# Fitting a nanobody to a PF10052 family protein

A glutamine on one strand of the target, a PF10052 family protein from Bacteriovoracales, is touched by two different loops of the starting nanobody. Nonpolar side chains, a second strand and a nearby helix complete the setting. Every structure and binding effect described here is computed, and nothing has been measured.

Target sequence: MSEELSLPEQLKSQIDRAHWKLLEDHHKRGALLLVSLTEDLVDVGVAIAQDNVQKIKELLDNGHLIRTTEELVAGFDKEENLEFNFIIIQPYVLIQNVKESEDMQ

Starting nanobody sequence: QVQLVESGGGLVQPGGSLRLSCAASGSDFDVFRWGWYRQAPGEQRESVASMKNSGRTDYADSVKGRFTISRDNAKNTVALQMNSLKPEDTAVYYCHAAVLTMSGREDYWGQGTQVTVSS

Here is the predicted structure of the unmutated complex.
Amino acid sequence: MSEELSLPEQLKSQIDRAHWKLLEDHHKRGALLLVSLTEDLVDVGVAIAQDNVQKIKELLDNGHLIRTTEELVAGFDKEENLEFNFIIIQPYVLIQNVKESEDMQ
Amino acid sequence: QVQLVESGGGLVQPGGSLRLSCAASGSDFDVFRWGWYRQAPGEQRESVASMKNSGRTDYADSVKGRFTISRDNAKNTVALQMNSLKPEDTAVYYCHAAVLTMSGREDYWGQGTQVTVSS
Repeated sequence: MSEELSLPEQLKSQIDRAHWKLLEDHHKRGALLLVSLTEDLVDVGVAIAQDNVQKIKELLDNGHLIRTTEELVAGFDKEENLEFNFIIIQPYVLIQNVKESEDMQ
Repeated sequence: QVQLVESGGGLVQPGGSLRLSCAASGSDFDVFRWGWYRQAPGEQRESVASMKNSGRTDYADSVKGRFTISRDNAKNTVALQMNSLKPEDTAVYYCHAAVLTMSGREDYWGQGTQVTVSS
């Protein structure tokens, strides 16, 4: 008998938050994926964890999921105190900008 | 892949302090979540303290304010500072590391270190 958390519940519990500086090495190893604020980070995480090729392709095609580039991360380096919500699903790290409401604590 | 070895347990009087250490060997510790669990005789193993990859911490209500989890990335160690110890803190304490991968969840456990709080 197994009483495991569902994958979405596991991912939601694992959402972490960090300054860009902690995350930048993941870009250097090619693991960093940026998720649009219009997507639910957990839903994208489920797609990645399950290797849902069709959903991942849709997200890549519409620009809601992108691999970080040198130009993009150079912009992150210029912003003081830039933070992201993130989920690690090895070999990838999914990052998403922090919504303004999450900063109102 | 990852081996965890706890140390620092022992016998202490109520109100005393102990510092547990967990030495991690293996690869790439910057992707793991860390935790300390404990198990008293006849009890289920329970989470005591956890640390997300970012360093953000969470604690069981029974130890909040008395225990502190910390991490030293240069030494690849995780520690649990335990202050104001009570007899109910008596248990075997385990270091834990976890990460989710596309191949499933990976969990690593140490063999445990005994903490006994008794006069």

Numbering is sequential along each chain, with no antibody scheme applied. All mutations are in the nanobody, and each candidate is compared with the current lead, initially the starting design.

## CDR2 and CDR3 along the strands

What happens when Ser54Ala is paired with Met102Ile? Ser54, in CDR2, hydrogen-bonds to target Asp16 through both backbone and side chain and touches Phe86. Met102, in CDR3, lies against target Ile48, Asp51, Pro91 and Tyr92. Predicted binding is much weaker. Alanine keeps only the backbone bond, isoleucine misses Ile48 and Asp51, and binder Arg56 loses its bond to the target Arg17 backbone. Either mutation could be responsible.

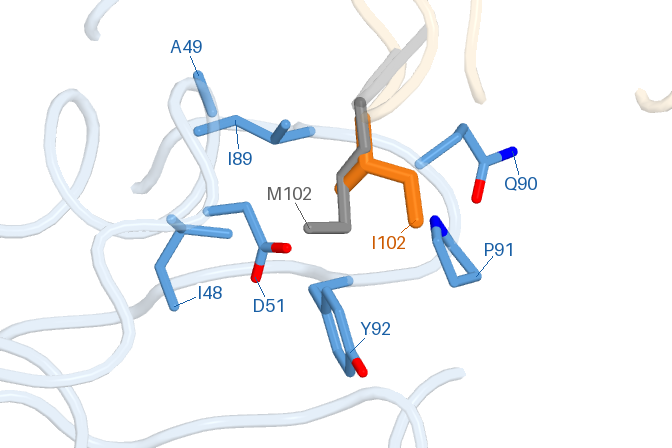
Met102Ile near target Ile48, Asp51, Pro91 and Tyr92, with the old side chain gray, the new one orange and target residues blue. In every panel, a dashed line is a polar contact in that particular model; the text counts only contacts that most of the models share.

How does Leu100Tyr fare, given that this CDR3 leucine rests on target Leu11 and Ile89 and pairs its backbone with Gln90? The result is far weaker predicted binding. Tyrosine bonds to Gln10 and touches Leu11 and Gln14 but leaves Ile89, suggesting that a new polar contact does not repay the lost nonpolar one.

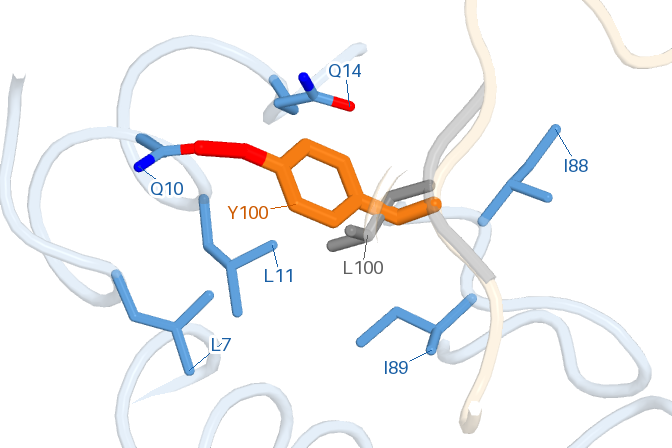
Leu100Tyr with target Gln10, Leu11, Gln14 and Ile89.

What does Asn53Lys do in CDR2, where the asparagine sits against target Phe86 and Ile88 and makes a backbone hydrogen bond to Asp16? Predicted binding is much weaker, and no reliable pose emerges. A long, charged side chain may sit poorly beside these nonpolar residues.

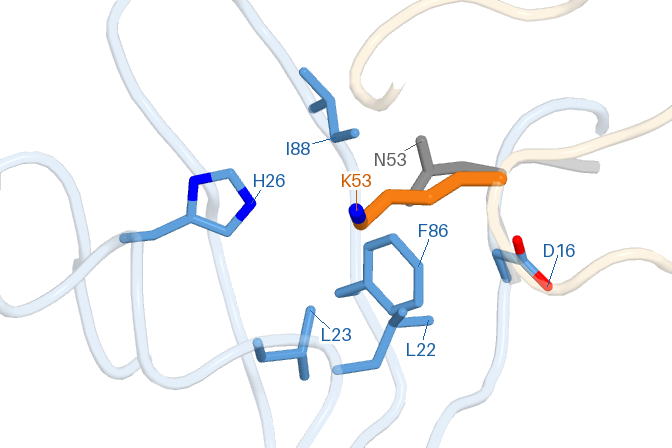
Asn53Lys with target Asp16, Phe86 and Ile88.

## CDR1 beside the target's glutamines

What follows from Val31Asp with Arg33His? In CDR1, Val31 touches target Ile88 and Gln90, while Arg33 rests on Gln14. Predicted binding is stronger, and this candidate becomes the current lead. Asp31 keeps Ile88 and hydrogen-bonds to Gln90, His33 still meets Gln14, and binder Val99 now touches Gln90. A carboxylate is a natural partner for a glutamine amide, though the two mutations' contributions cannot be separated here.

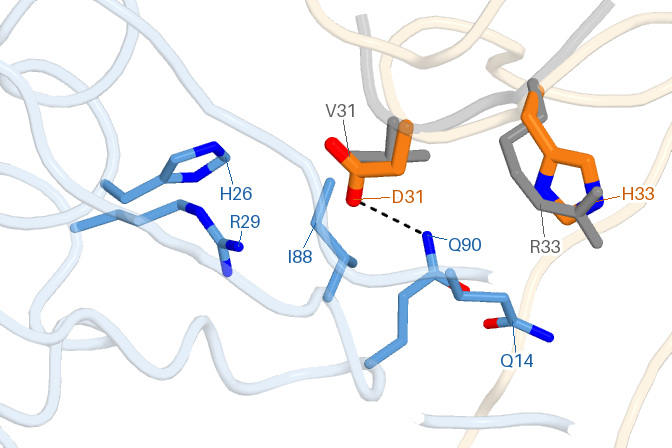
Val31Asp and Arg33His with target Gln14, Arg29, Ile88 and Gln90.

## Around target Asp16 and Ile89

What if Asn53Lys comes with Ser54Tyr, changing two residues that bond to target Asp16 and touch Phe86? The pair gives weaker predicted binding. Lys53 touches only Ile88, while Tyr54 lies against Ala18, Leu22 and Phe86 and bonds to the Leu22 backbone. Neither holds Asp16, which probably costs more than the ring gains.

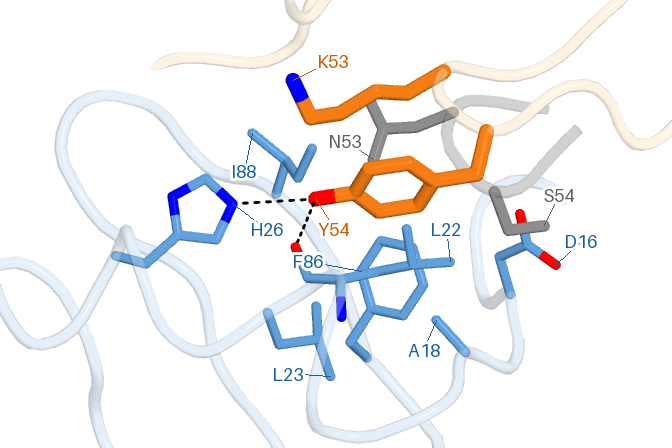
Asn53Lys and Ser54Tyr with target Asp16, Ala18, Leu22, Phe86 and Ile88.

How do Leu100Thr and Thr101Leu, an exchange of neighbors, affect CDR3? Leu100 covers target Leu11 and Ile89, and Thr101 leans on Gln90. Binding is predicted to be much weaker. Yet both positions keep their partners, and Thr100 adds a hydrogen bond to Gln14, so the contacts do not explain the drop.

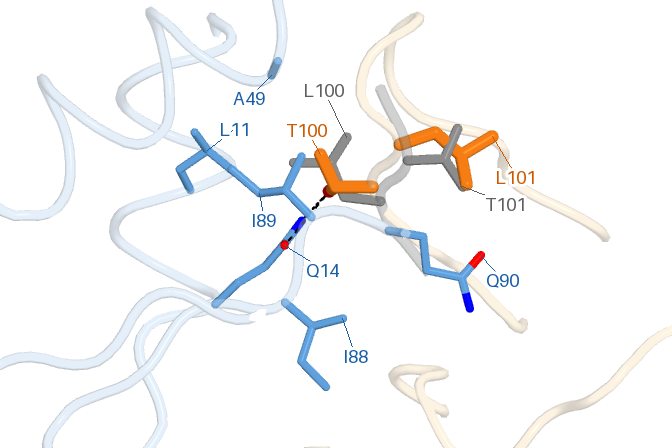
Leu100Thr and Thr101Leu with target Leu11, Gln14, Ile89 and Gln90.

Where do Lys52Arg and Ser54Gly leave CDR2? In the current lead, Lys52 bonds to the backbone of target Ser13 and Ile15 and lies against Asp16, Ser54's bonding partner. Predicted binding is far weaker, with no dependable placement. Arginine's broader tip may not fit, or glycine may loosen the loop while removing a hydroxyl.

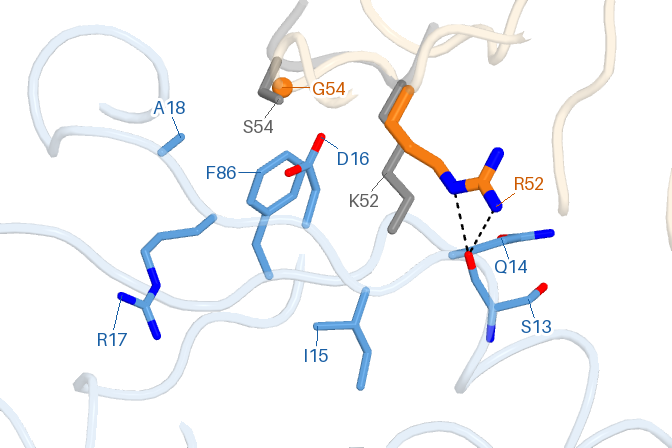
Lys52Arg and Ser54Gly with target Ser13, Ile15, Asp16 and Phe86.

What about Ser54Glu alone, replacing the hydroxyl that bonds to target Asp16? Much weaker binding is predicted, and the pose is uncertain. Glutamate normally cannot donate that hydrogen bond, and its charge would likely repel the aspartate.

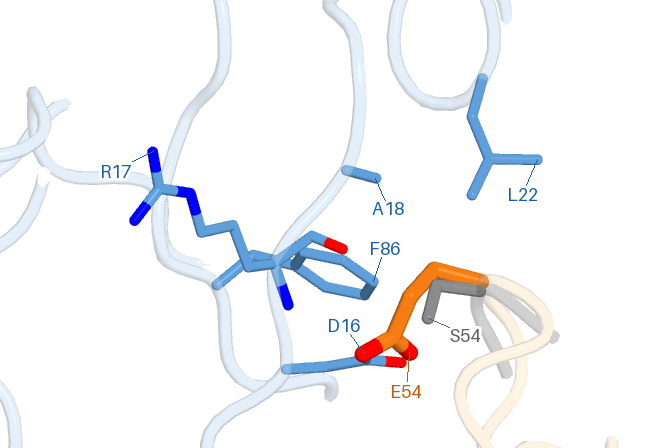
Ser54Glu laid onto the earlier design's pose, with target Asp16, Arg17 and Phe86.

What comes of Ser54Tyr with Leu100Ser, altering the contact with target Asp16 and the one with Leu11 and Ile89? Predicted binding is again much weaker. Tyr54 trades Asp16 for Ala18 and Leu22, and Ser100 trades its nonpolar partners for a bond to Gln14. Binder Asp28 gains a bond to target Gln90, while binder Asn53 leaves Ile88. The losses in both loops plausibly outweigh the additions.

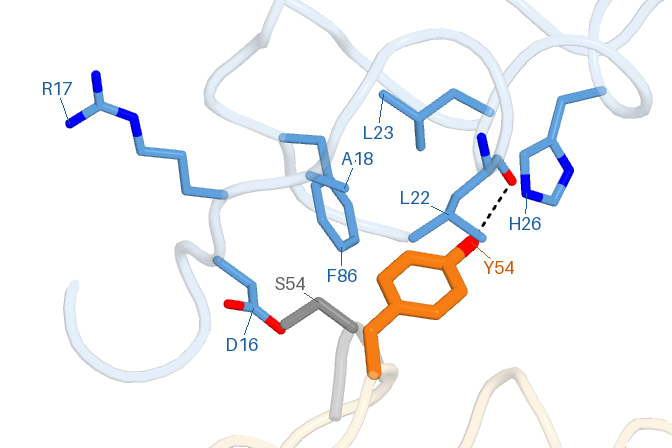
Ser54Tyr with target Asp16, Ala18, Leu22 and Phe86.

## From the helix edge to target Gln90

Does Arg105Gln matter, when this CDR3 arginine only grazes target Gln10 and Gln14? Predicted binding is essentially unchanged, and the current lead stays. The new glutamine hydrogen-bonds to both, but such bonds at the rim may merely replace bonds to water.

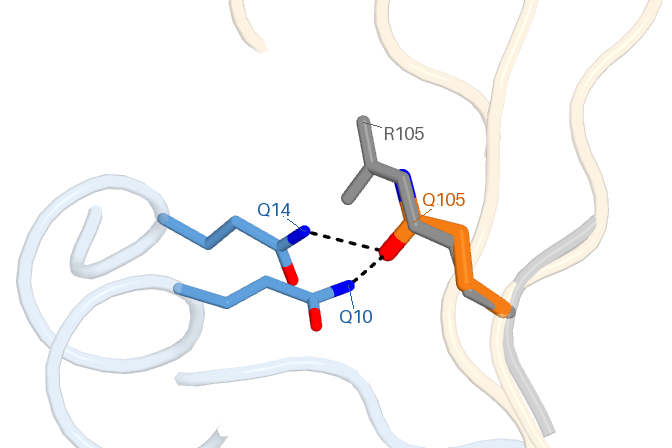
Arg105Gln with target Gln10 and Gln14.

How does Asp31Ile compare with an aspartate that touches target Ile88 and bonds to Gln90? Its predicted binding is far weaker. Isoleucine contacts both residues but cannot form the side-chain hydrogen bond, and binder Val99 loses Gln90. With His33 unchanged, this supports a role for Asp31 itself, probably through its polar end.

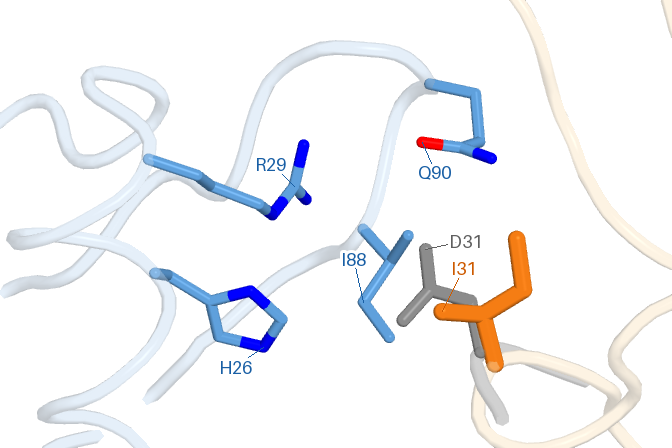
Asp31Ile with target Arg29, Ile88 and Gln90.

What is the effect of Asp31Val with Met102Asp? Asp31 bonds to target Gln90, and Met102 spans Ile48, Asp51, Pro91 and Tyr92. Predicted binding is much weaker, and the complex has no trustworthy pose. Valine cannot make Asp31's bond, while Asp102 would bring negative charge to a largely nonpolar patch beside Asp51. Both may contribute.

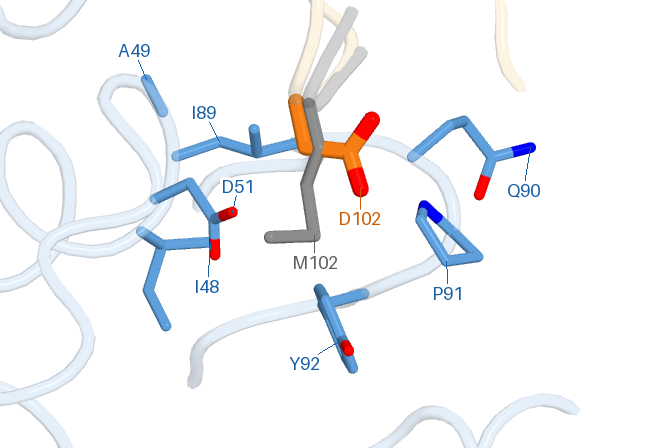
Met102Asp with target Ile48, Asp51, Pro91 and Tyr92.

And what of Met102Ser alone, an uncharged replacement for the methionine on target Ile48, Asp51, Pro91 and Tyr92? It too gives much weaker predicted binding and no settled pose. Serine is probably too short to cover the patch, consistent with isoleucine's reduced reach earlier.

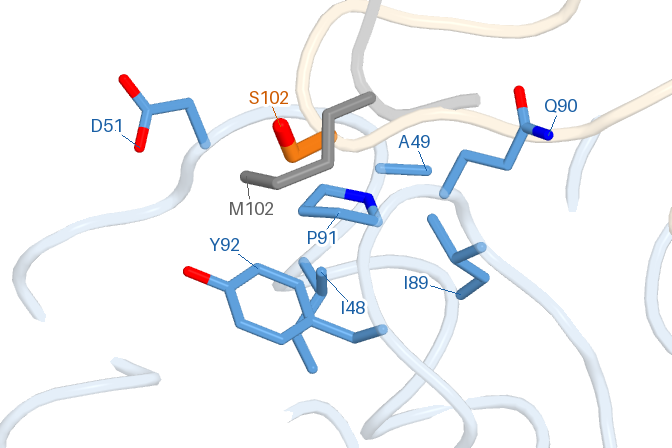
Met102Ser with target Ile48, Asp51, Pro91 and Tyr92.

What does Thr101Trp change, where threonine's sole partner is target Gln90? Binding is predicted to be far weaker, without a reliable pose. Both flanking binder residues pair their backbones with Gln90, so a larger side chain here may disturb that arrangement. Leucine also appeared in a candidate with weaker predicted binding, though alongside another mutation.

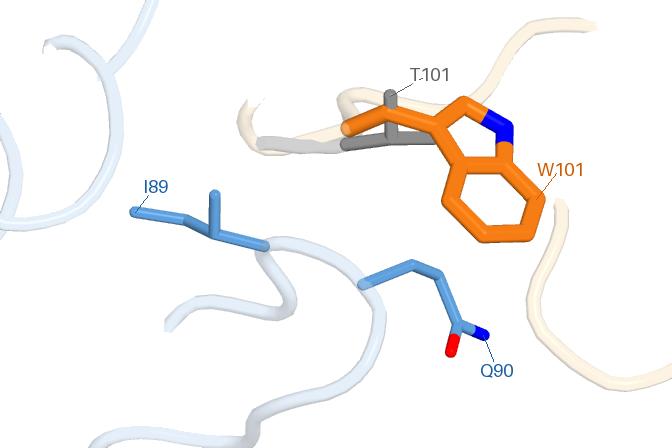
Thr101Trp with target Ile89 and Gln90.

## Near target Leu11 and Phe86

How do Val99Ser and Leu100Asp behave together, replacing nonpolar side chains on target Gln90 and on Leu11 and Ile89, respectively? Predicted binding comes out much weaker. Ser99 bonds to Gln90, Asp100 to Gln10 and binder His33 to Gln14. However, Asp100 leaves Ile89, and binder Asp31 now touches Gln90 without bonding to it. The new hydrogen bonds apparently cannot offset those losses.

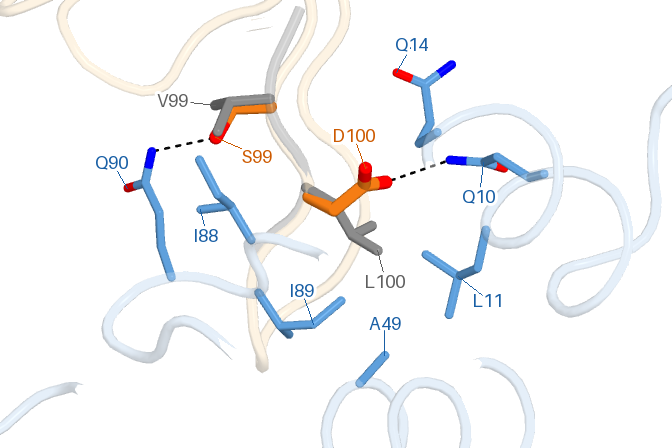
Val99Ser and Leu100Asp with target Gln10, Leu11, Ile89 and Gln90.

What happens with Leu100Phe and Arg105Ala, given Leu100's hold on target Leu11 and Ile89 and Arg105's faint contact with Gln10 and Gln14? Predicted binding stays about level, and the current lead is retained. Phenylalanine, unlike tyrosine, keeps Ile89 as well as Leu11, and adds Leu7, Gln10 and Gln14. Ala105 only brushes the target. Gains may be canceled elsewhere, as binder Met102 leaves Ile48, Thr101 leaves Gln90 and Lys52 loses its Ser13 bond.

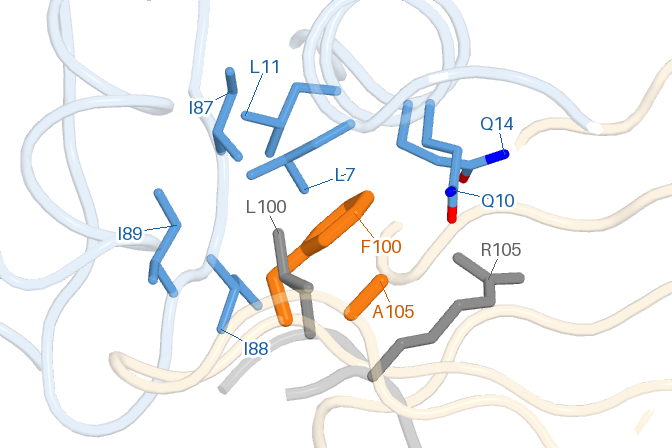
Leu100Phe and Arg105Ala with target Leu7, Gln10, Leu11, Gln14 and Ile89.

Where does Ser54Asp with Arg105Lys land? Ser54 bonds to target Asp16, whereas Arg105 skims Gln10 and Gln14. Predicted binding is far weaker, and the placement is unreliable. Position 105 has accepted other changes and glutamate at 54 gave a similar result, so repulsion between Asp54 and Asp16 is the likelier cause.

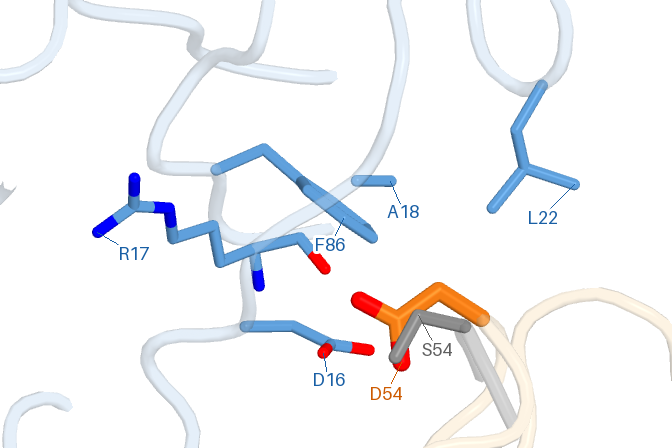
Ser54Asp laid onto the earlier design's pose, with target Asp16, Arg17 and Phe86.

What does Leu100Arg do at the position resting on target Leu11 and Ile89? Predicted binding is stronger, making this candidate the current lead. Arginine keeps both contacts and the Gln90 backbone bond while hydrogen-bonding to Gln10 and Gln14. Its long stem probably stands in for leucine as its tip reaches the amides. Binder Asp31 also gains a salt bridge with target Arg29, although binder Met102 leaves Pro91.

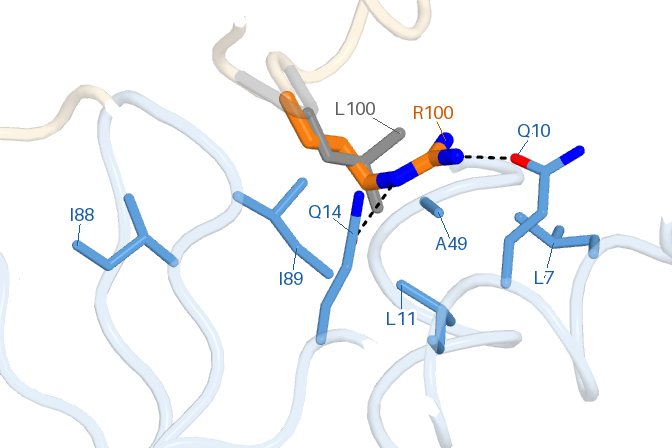
Leu100Arg with target Gln10, Leu11, Gln14 and Ile89.

How does Asn53Leu suit the spot where asparagine touches target Phe86 and Ile88 and bonds through its backbone to Asp16? Weaker binding is predicted. Leucine keeps the backbone bond and Phe86 but loses Ile88. Since lysine also fared poorly, asparagine's compact shape may matter more than matching the nonpolar surroundings.

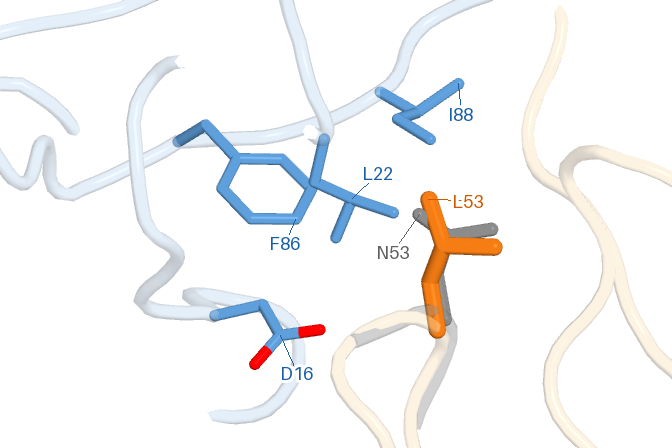
Asn53Leu with target Asp16, Phe86 and Ile88.

## The whole interface

The best design carries Val31Asp, Arg33His and Leu100Arg. Its predicted binding is much stronger than the starting nanobody's, and its interface is modelled with confidence.

Final nanobody sequence: QVQLVESGGGLVQPGGSLRLSCAASGSDFDDFHWGWYRQAPGEQRESVASMKNSGRTDYADSVKGRFTISRDNAKNTVALQMNSLKPEDTAVYYCHAAVRTMSGREDYWGQGTQVTVSS

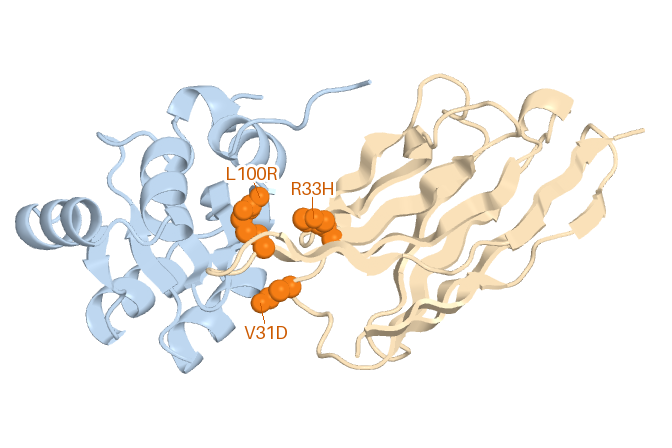
The final complex, with the target pale blue, the binder pale orange and side chains that differ from the start as orange spheres.

In CDR3, the predictions favor backbone pairing with target Gln90 at binder positions 100 and 102, with threonine between them. Position 100 does best with arginine, which combines a long stem on target Leu11 and Ile89 with a polar tip for Gln10 and Gln14. Position 102 favors methionine's long, nonpolar reach toward target Ile48 and Tyr92. Binder position 105 appears tolerant.

In CDR1, they favor aspartate at 31, bonding to target Gln90 and Arg29. His33 accompanies it, but its own effect is never isolated. In CDR2, they favor keeping Lys52 against the target backbone, a compact Asn53 on target Phe86 and Ile88, and Ser54's small hydroxyl for target Asp16.

The predictions argue against acidic residues at binder position 54, shorter side chains at 102, bulk at 101, lysine or leucine at 53 and a nonpolar residue at 31. They also disfavor gaining a hydrogen bond at 100 by giving up contact with target Ile89.